Shaping a nanobody against an FeS cluster biogenesis protein

A phenylalanine on a beta strand, with several leucines around it, marks the binding site on our target, an FeS cluster biogenesis domain-containing protein from Actinomycetes. The binder is a nanobody of 121 residues. All structures and outcomes here are computed, and none has been checked by experiment.

Target sequence: MLAMTDAAAEAISALTSQDGQQAAGLRFAVREENESGAQLALSIAPAPEDGDQVLGTDSGARVFLEPQAATFLDDKVLDVQQDEQGQLNFAVMQQEG

Starting nanobody: QVQLVESGGGLVQAGDSLRLSCAASGLTLNDYVNGWFRQAPGREREFVASIDPGSGKTYGTDSVKGRFAISRDNAKNTMYLQMNSLKPEDTAVYYCAAGEDYEGFVLWDYWGQGTQVTVSS

The predicted pose of the binder on its target:
């Protein structure tokens, strides 16, 4: 199951609250698969699609994973840093064993 | 298979320069945001610099502005980090990365294994 740092959860909550919808979340899907792996596609979605894995915290962060993305992300952690220009830099990294 | 391979790290003295290289295979760097991150012992990985796909507009964290410059050579499918006026505080493992730009954020999908830079006083 995809893990999220506290920083990532806070950033996602901020991104998804811009729409004013309580159910909005950051949705991960697979755009393409190739010999090198899966290319992810991200969007702000108002609700999960049928079959999505739904992750969230009590703080209001919501993440929706398309089934194929959920499989790819099962051993990953999502982190974020904000740079001095306000740009959010999300990183998908291998979970430490 | 995508690979990002850093090189050019090493031990230098304060005030010296180094150029890091990151050769990519399995993807075209110009289609992605390219970037450099660093992680010092006991600290979180931090953003250093990035270069946009296509346009080549660059960004850098304030602590390295004027000293570090990111660039890309599309013919060689390689990105670089030119590091000038190095300080002991720049000591870290430097990682290159490639990611997708979205409105308001970047998702960094691909990472190198890292190259050590050590700056002695």
């Amino acid at each position: 199951m995809l893990a999220m740092t506290d920083a990532a959860a806070e950033a996602i909550s901020a991104l998804t609250s811009q729409d004013g919808q309580q159910a909005a979340g950051l949705r991960f899907a697979v755009r393409e698969e190739n010999e090198s792996g899966a290319q992810l596609a991200l969007s702000i979605a108002p609700a999960p699609e049928d079959g999505d894995q739904v992750l969230g915290t009590d703080s209001g962060a919501r993440v929706f994973l398309e089934p194929q993305a959920a499989t790819f992300l099962d051993d990953k952690v999502l982190d974020v840093q904000q740079d001095e220009q306000g740009q959010l830099n999300f990183a998908v990294m291998q979970q430490e064993g | 298979q995508v690979q990002l391979v850093e090189s050019g790290g090493g031990l230098v003295q304060a005030g010296d320069s180094l150029r890091l290289s990151c050769a990519a295979s399995g993807l075209t760097l110009n289609d992605y945001v390219n970037g450099w991150f660093r992680q010092a012992p006991g600290r979180e990985r931090e953003f250093v610099a990035s270069i946009d796909p296509g346009s080549g507009k660059t960004y850098g964290t304030d602590s390295v502005k004027g000293r570090f410059a990111i660039s890309r050579d599309n013919a060689k499918n390689t990105m670089y980090l030119q590091m000038n006026s190095l300080k002991p505080e720049d000591t870290a493992v430097y990682y290159c990365a490639a990611g997708e730009d979205y409105e308001g954020f970047v998702l960094w999908d691909y990472w190198g294994q890292g190259t050590q830079v050590t700056v002695s006083s």

Numbering runs sequentially along each chain and follows no antibody scheme. At the start, the binder's CDR3 loop pairs its backbone with target L88, F90 and V92, while framework residues reach target Q81, D83 and E84. Each round makes one or two swaps in the best binder so far, called the reference, which changes only when a variant beats it.

Round 1. We begin with G104D+V106P. Binder G104 grazes target Q87 and L88, while V106 rests on Q87 and makes backbone hydrogen bonds with L88 and F90. Swapped into the reference, the pair impairs predicted binding. No reliable bound structure emerges. Proline has no amide hydrogen and probably interrupts the backbone pairing, though the aspartate may share the blame.

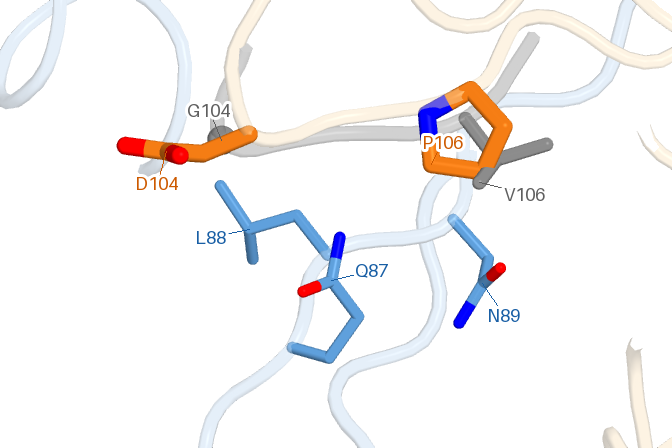
G104D+V106P near target Q87, L88 and N89, with old side chains in gray, new ones in orange and target residues in blue. In every panel, a dashed line is a polar contact in that particular model; some don't hold up in repeat predictions, and the text doesn't count them.

Round 2. Y102M replaces a CDR3 tyrosine that lies against target L42 and hydrogen-bonds to the backbone of L40 and L42. If tested, it should come out behind the reference. Its placement on the target is uncertain. Methionine is hydrophobic, but it lacks the ring and hydroxyl that presumably hold tyrosine in place.

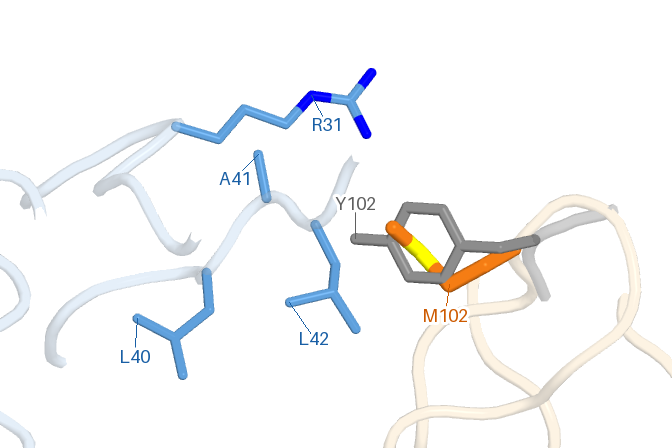
Y102M beside target L40, A41 and L42.

Round 3. L107N changes a CDR3 leucine nestled against target L40, L42 and F90. Predicted affinity after the swap stands far below that of the reference. The complex cannot be modelled with confidence. A likely reason is that asparagine's polar amide must shed water to enter this greasy patch and gets little in return.

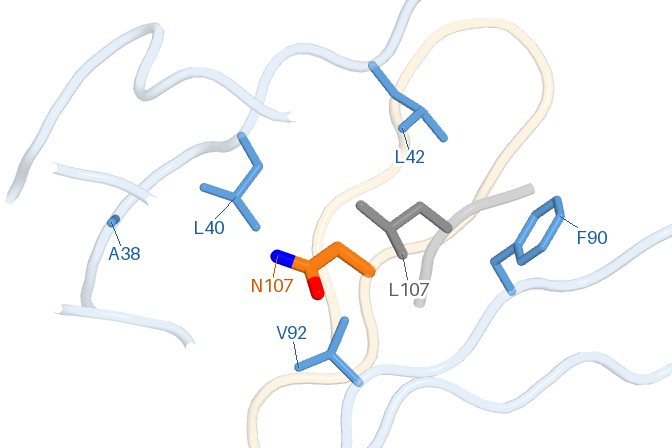
L107N among target L40, L42, F90 and V92.

Round 4. Y102V returns to the tyrosine bonded to the main chain of target L40 and L42. Note that it is expected to weaken the complex. No dependable arrangement is found. Valine is probably too short to cover L42 as the ring does, and its side chain cannot form hydrogen bonds.

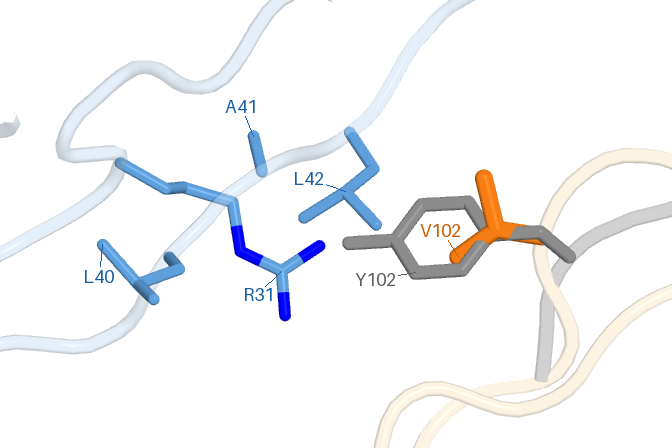
Y102V with target R31, L40, A41 and L42.

Round 5. Y102S+F105V exchanges two CDR3 aromatics: Y102, on target L42, and F105, which contacts target L15, L42, L88 and F90. The pair is likely a setback. The new contacts cannot be assigned reliably. Two smaller side chains would leave hydrophobic surface uncovered, but we cannot divide the cost between them.

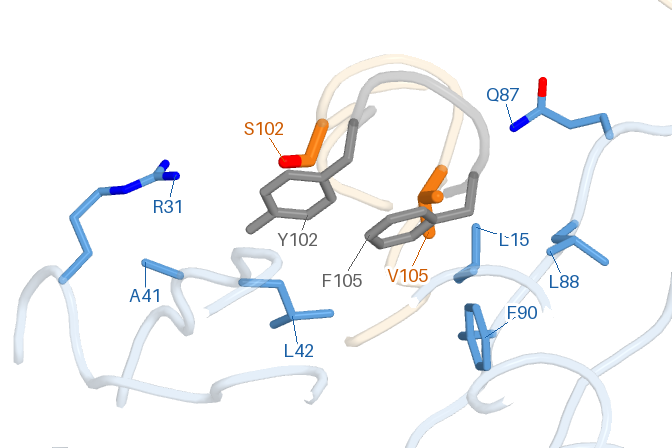
Y102S+F105V, laid onto the earlier design's pose, near target L15, L42, L88 and F90.

Round 6. G104E adds an acidic side chain where CDR3 only brushes target Q87 and L88. Placed in the reference, it leaves predicted binding about the same, so glycine stays. The glutamate skims those two residues as well as target L15 and Q18. There seems to be room here for a side chain, although this one gains little.

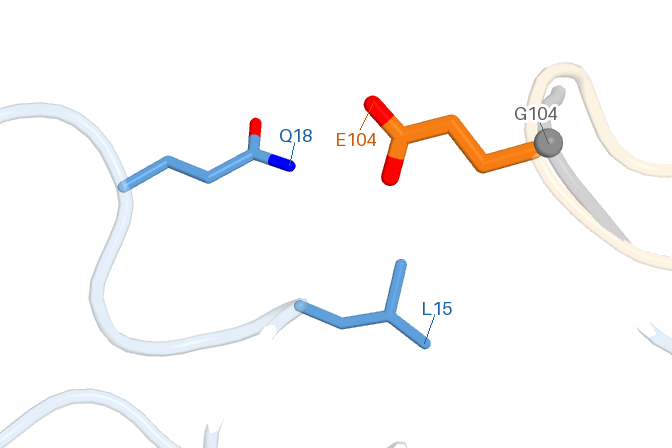
G104E near target L15 and Q18.

Round 7. Y32H+D109L alters two light contacts, CDR1's Y32 with target Q39 and CDR3's D109 with target L40. If tested, the pair should come out ahead, and it becomes the reference. H32 hydrogen-bonds to target Q39, while binder E100 loses its own bond there, and L109 settles against target L40 and V92. Trading a charge for a hydrophobe plausibly suits that surface, but this round cannot credit either swap alone.

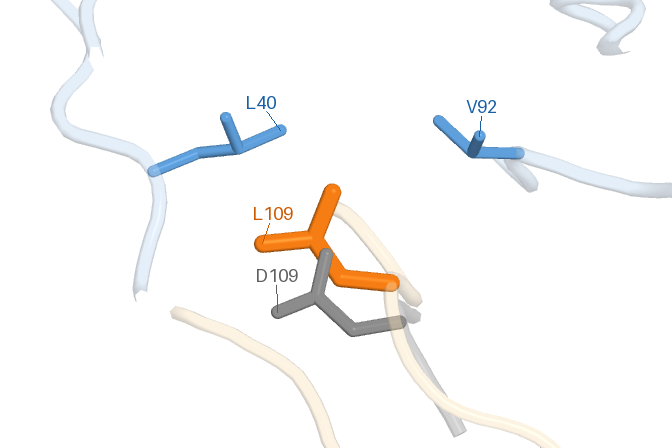
D109L with target L40 and V92.

Round 8. W108I replaces a CDR3 tryptophan that both covers and hydrogen-bonds to target N89, while its backbone pairs with F90 and V92. Computed affinity falls far below that of the reference. No convincing complex results. Isoleucine generally suits strands, so the loss probably reflects the missing indole, with its broad face and hydrogen-bond donor.

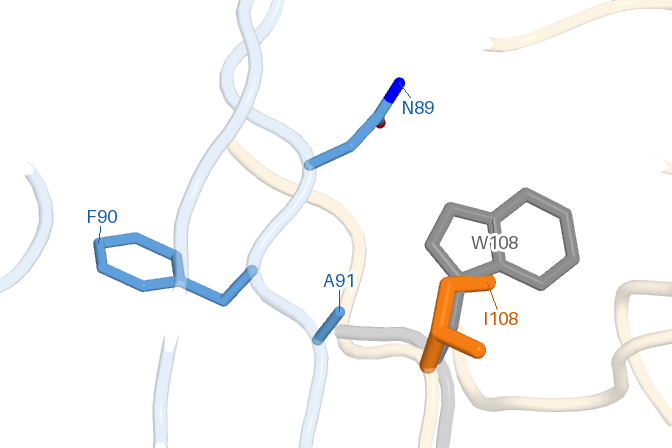
W108I beside target N89, F90 and A91.

Round 9. V106T+L107P changes V106, which touches target Q87 and pairs with L88 and F90, and L107, now seated on target L42, F90 and V92. The pair is expected to weaken the complex greatly. The binding geometry is left unresolved. Proline may distort the paired stretch while removing leucine's packing, and threonine's separate effect is unknown.

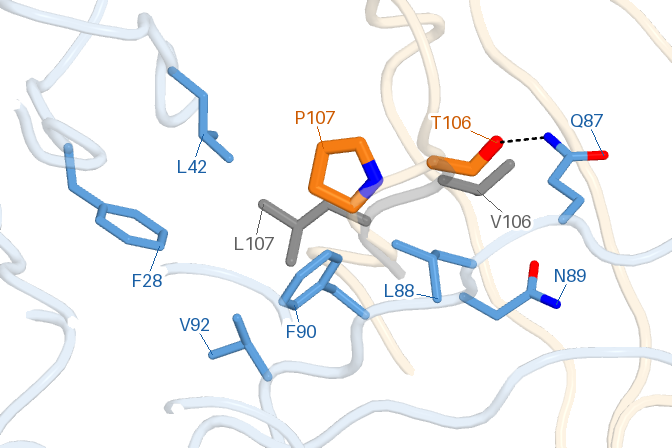
V106T+L107P with target L42, Q87, L88, F90 and V92.

Round 10. G104R puts a long, basic side chain on the glycine that skirts target Q87 and L88. It is likely an improvement and joins the reference. Arginine makes only glancing contact with target L15, Q18, Q87 and L88, while binder Y102 regains a backbone bond to target L40. Glutamate reaches the same neighbours without benefit, so the direct contacts do not explain the gain.

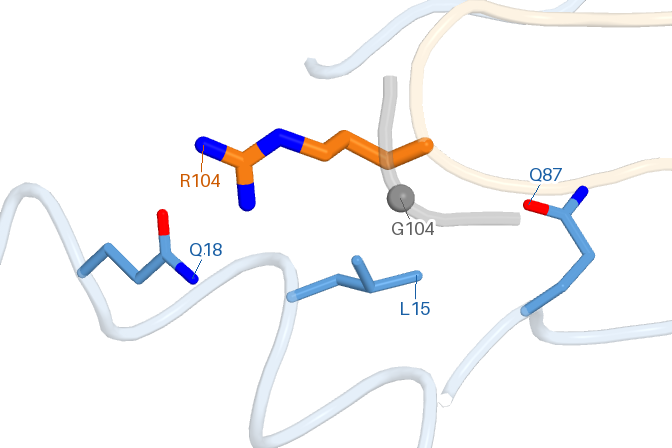
G104R near target L15, Q18 and Q87.

Round 11. W108T revisits the tryptophan that lies on target N89 and pairs with F90 and V92. Swapped into the reference, it severely impairs predicted binding. The binder finds no well-defined position. Threonine can hydrogen-bond and isoleucine is hydrophobic, yet neither substitutes, which suggests that the large ring itself matters.

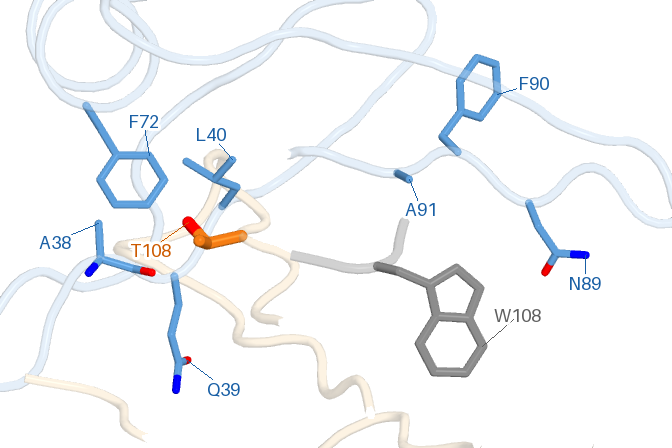
W108T, laid onto the earlier design's pose, with target N89, F90 and A91.

Round 12. Y102W enlarges the ring that sits on target L42 and bonds to the backbone of L40. If tested, it should finish behind the reference. Tryptophan spreads over target L42, S43 and I44 but lacks the hydrogen bond, and binder Y110 loses its bond to target A38. Extra surface apparently cannot replace tyrosine's particular fit.

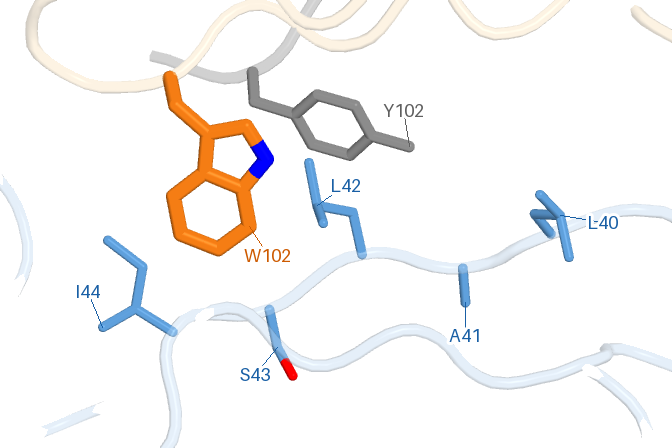
Y102W alongside target L40, L42, S43 and I44.

Round 13. H32Y restores the original CDR1 residue in place of a histidine that by now hardly reaches target Q39. Predicted affinity stands above that of the reference, and the swap is kept. Y32 hydrogen-bonds to the backbone of target S36 and A38, probably thanks to its longer reach, and binder E100 gains contacts with target Q39 and L40. This points to D109L as the useful half of round 7.

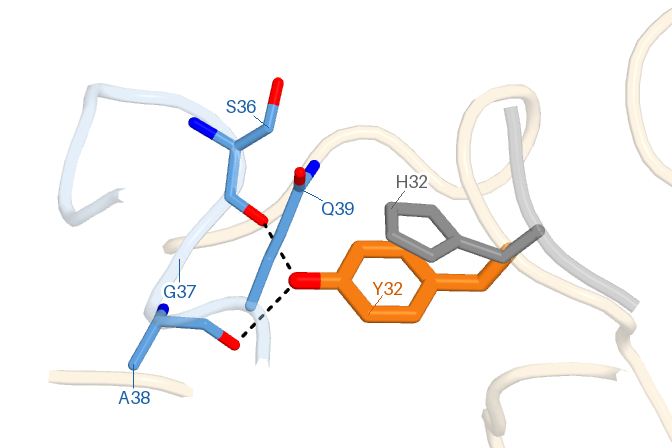
H32Y with target S36, G37, A38 and Q39.

Round 14. E100D+R104D places two aspartates in CDR3. E100 lies against target Q39 and L40 and bonds to the L40 backbone, while R104 now leans on target L15. Note that the pair is expected to weaken the complex sharply. D104 still meets L15, but D100 scarcely reaches L40. Both the shorter acid and the loss of arginine may contribute.

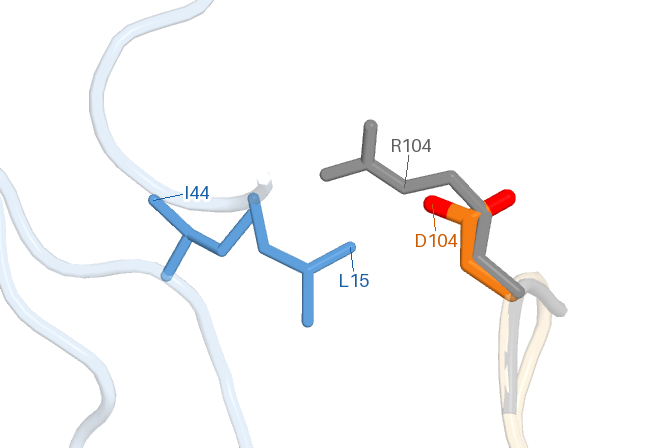
R104D near target L15 and I44.

Round 15. L109A trims the CDR3 leucine that covers target L40 and V92. It is likely a major setback. Alanine keeps only a faint contact with V92, and binder E100 loses its hold on target Q39 and L40. Leucine's bulk seems both to fill a hydrophobic space and to steady the nearby loop.

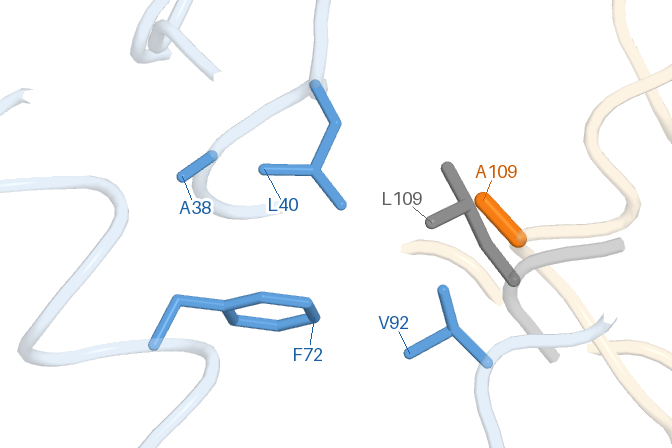
L109A among target A38, L40, F72 and V92.

Round 16. G26P changes a CDR1 glycine at the fringe of the target loop formed by E35, S36 and G37. Swapped into the reference, it boosts predicted binding and is carried forward. Proline rests against target S36. Its ring adds a contact and may also stiffen CDR1 in a suitable shape.

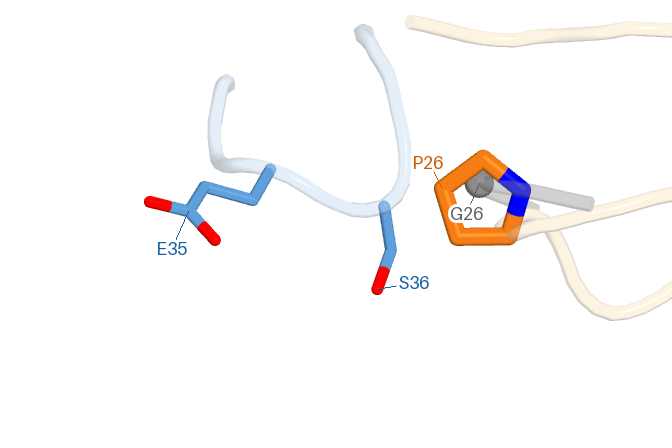
G26P beside target E35 and S36.

Round 17. L109F puts an aromatic ring where leucine meets target L40 and V92. If tested, it should come out far behind the reference. Phenylalanine keeps both contacts and adds target F72, but binder Y32 loses its bond to target A38, and binder F37 and E100 slip off target N89 and Q39, respectively. The larger ring may push its surroundings out of alignment.

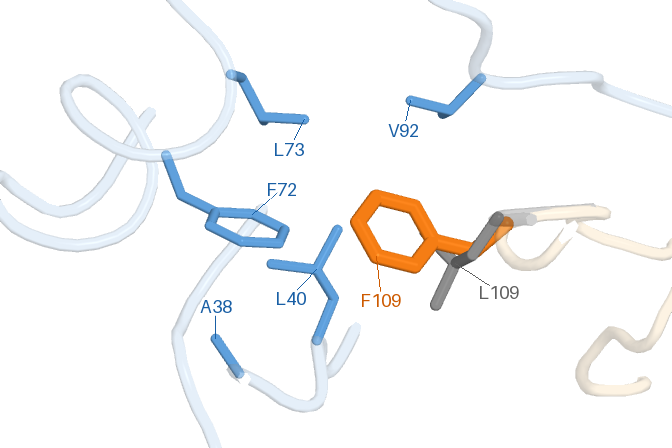
L109F among target L40, F72, L73 and V92.

Round 18. D31S+Y32P changes neighbours in CDR1: D31, which grazes target Q39, and Y32, bonded to the backbone of target A38. Modelled affinity stands far below that of the reference. Neither new residue keeps a stable contact, and binder P26 leaves target S36. Losing tyrosine and reshaping the loop is a plausible cause, although serine's part is not isolated.

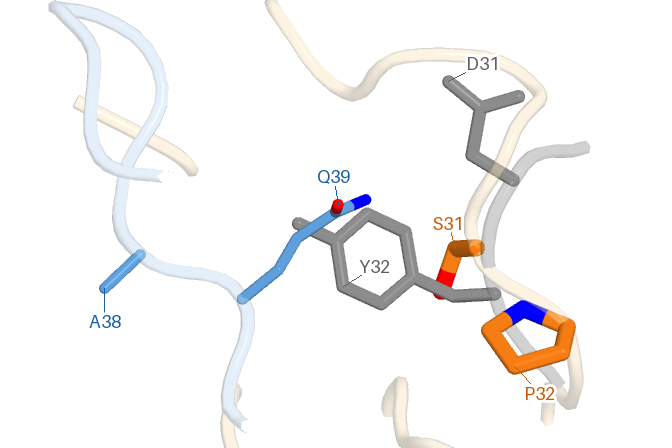
D31S+Y32P near target A38 and Q39.

Round 19. F105R replaces the CDR3 phenylalanine surrounded by target L15, L26, L42, L88 and F90. It is expected to weaken the complex greatly. Of those five partners, arginine retains only L15. A charged group is costly to bury among leucines, which probably keeps it from filling the pocket.

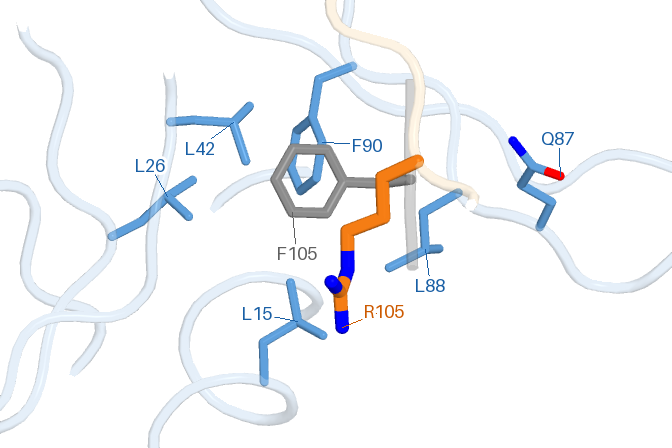
F105R with target L15, L26, L42, L88 and F90.

The best design overall is the reference from round 16. It carries G26P+G104R+D109L and is predicted to bind far better than the starting nanobody.

Final nanobody: QVQLVESGGGLVQAGDSLRLSCAASPLTLNDYVNGWFRQAPGREREFVASIDPGSGKTYGTDSVKGRFAISRDNAKNTMYLQMNSLKPEDTAVYYCAAGEDYERFVLWLYWGQGTQVTVSS

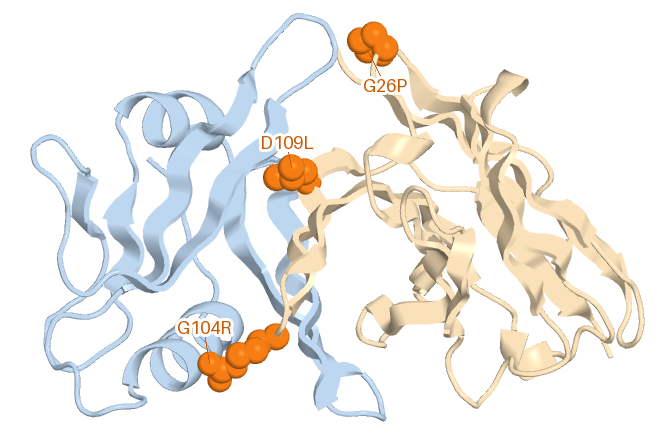
The final complex, with the target in pale blue, the binder in pale orange and side chains that differ from the start as orange spheres.

What does this target want from a binder? The predictions favor a CDR3 that lies along its strand, with binder V106 and W108 making backbone hydrogen bonds to target L88, F90 and V92. Hydrophobic side chains complete this core: phenylalanine at binder position 105 in the leucine-lined pocket, leucine at 107 against target L42 and V92, and leucine at 109 against target L40 and V92. Size matters at 109, where both alanine and phenylalanine fare much worse. At 108, tryptophan over target N89 is strongly preferred to either smaller residue tried.

Around the core, the predictions favor side chains that can hydrogen-bond to the target's backbone: tyrosine at binder positions 32 and 102, and probably glutamate at 100. The edges offer more freedom. Proline at 26 meets target S36, and arginine at 104 touches target L15 and hydrogen-bonds to Q18 in the final model.

The same predictions argue against polar or charged residues at binder positions 105 and 107, and against giving up a well-placed hydrogen bond for a bigger ring. Proline at 32, 106 or 107 also looks best avoided, though each is seen only alongside another swap.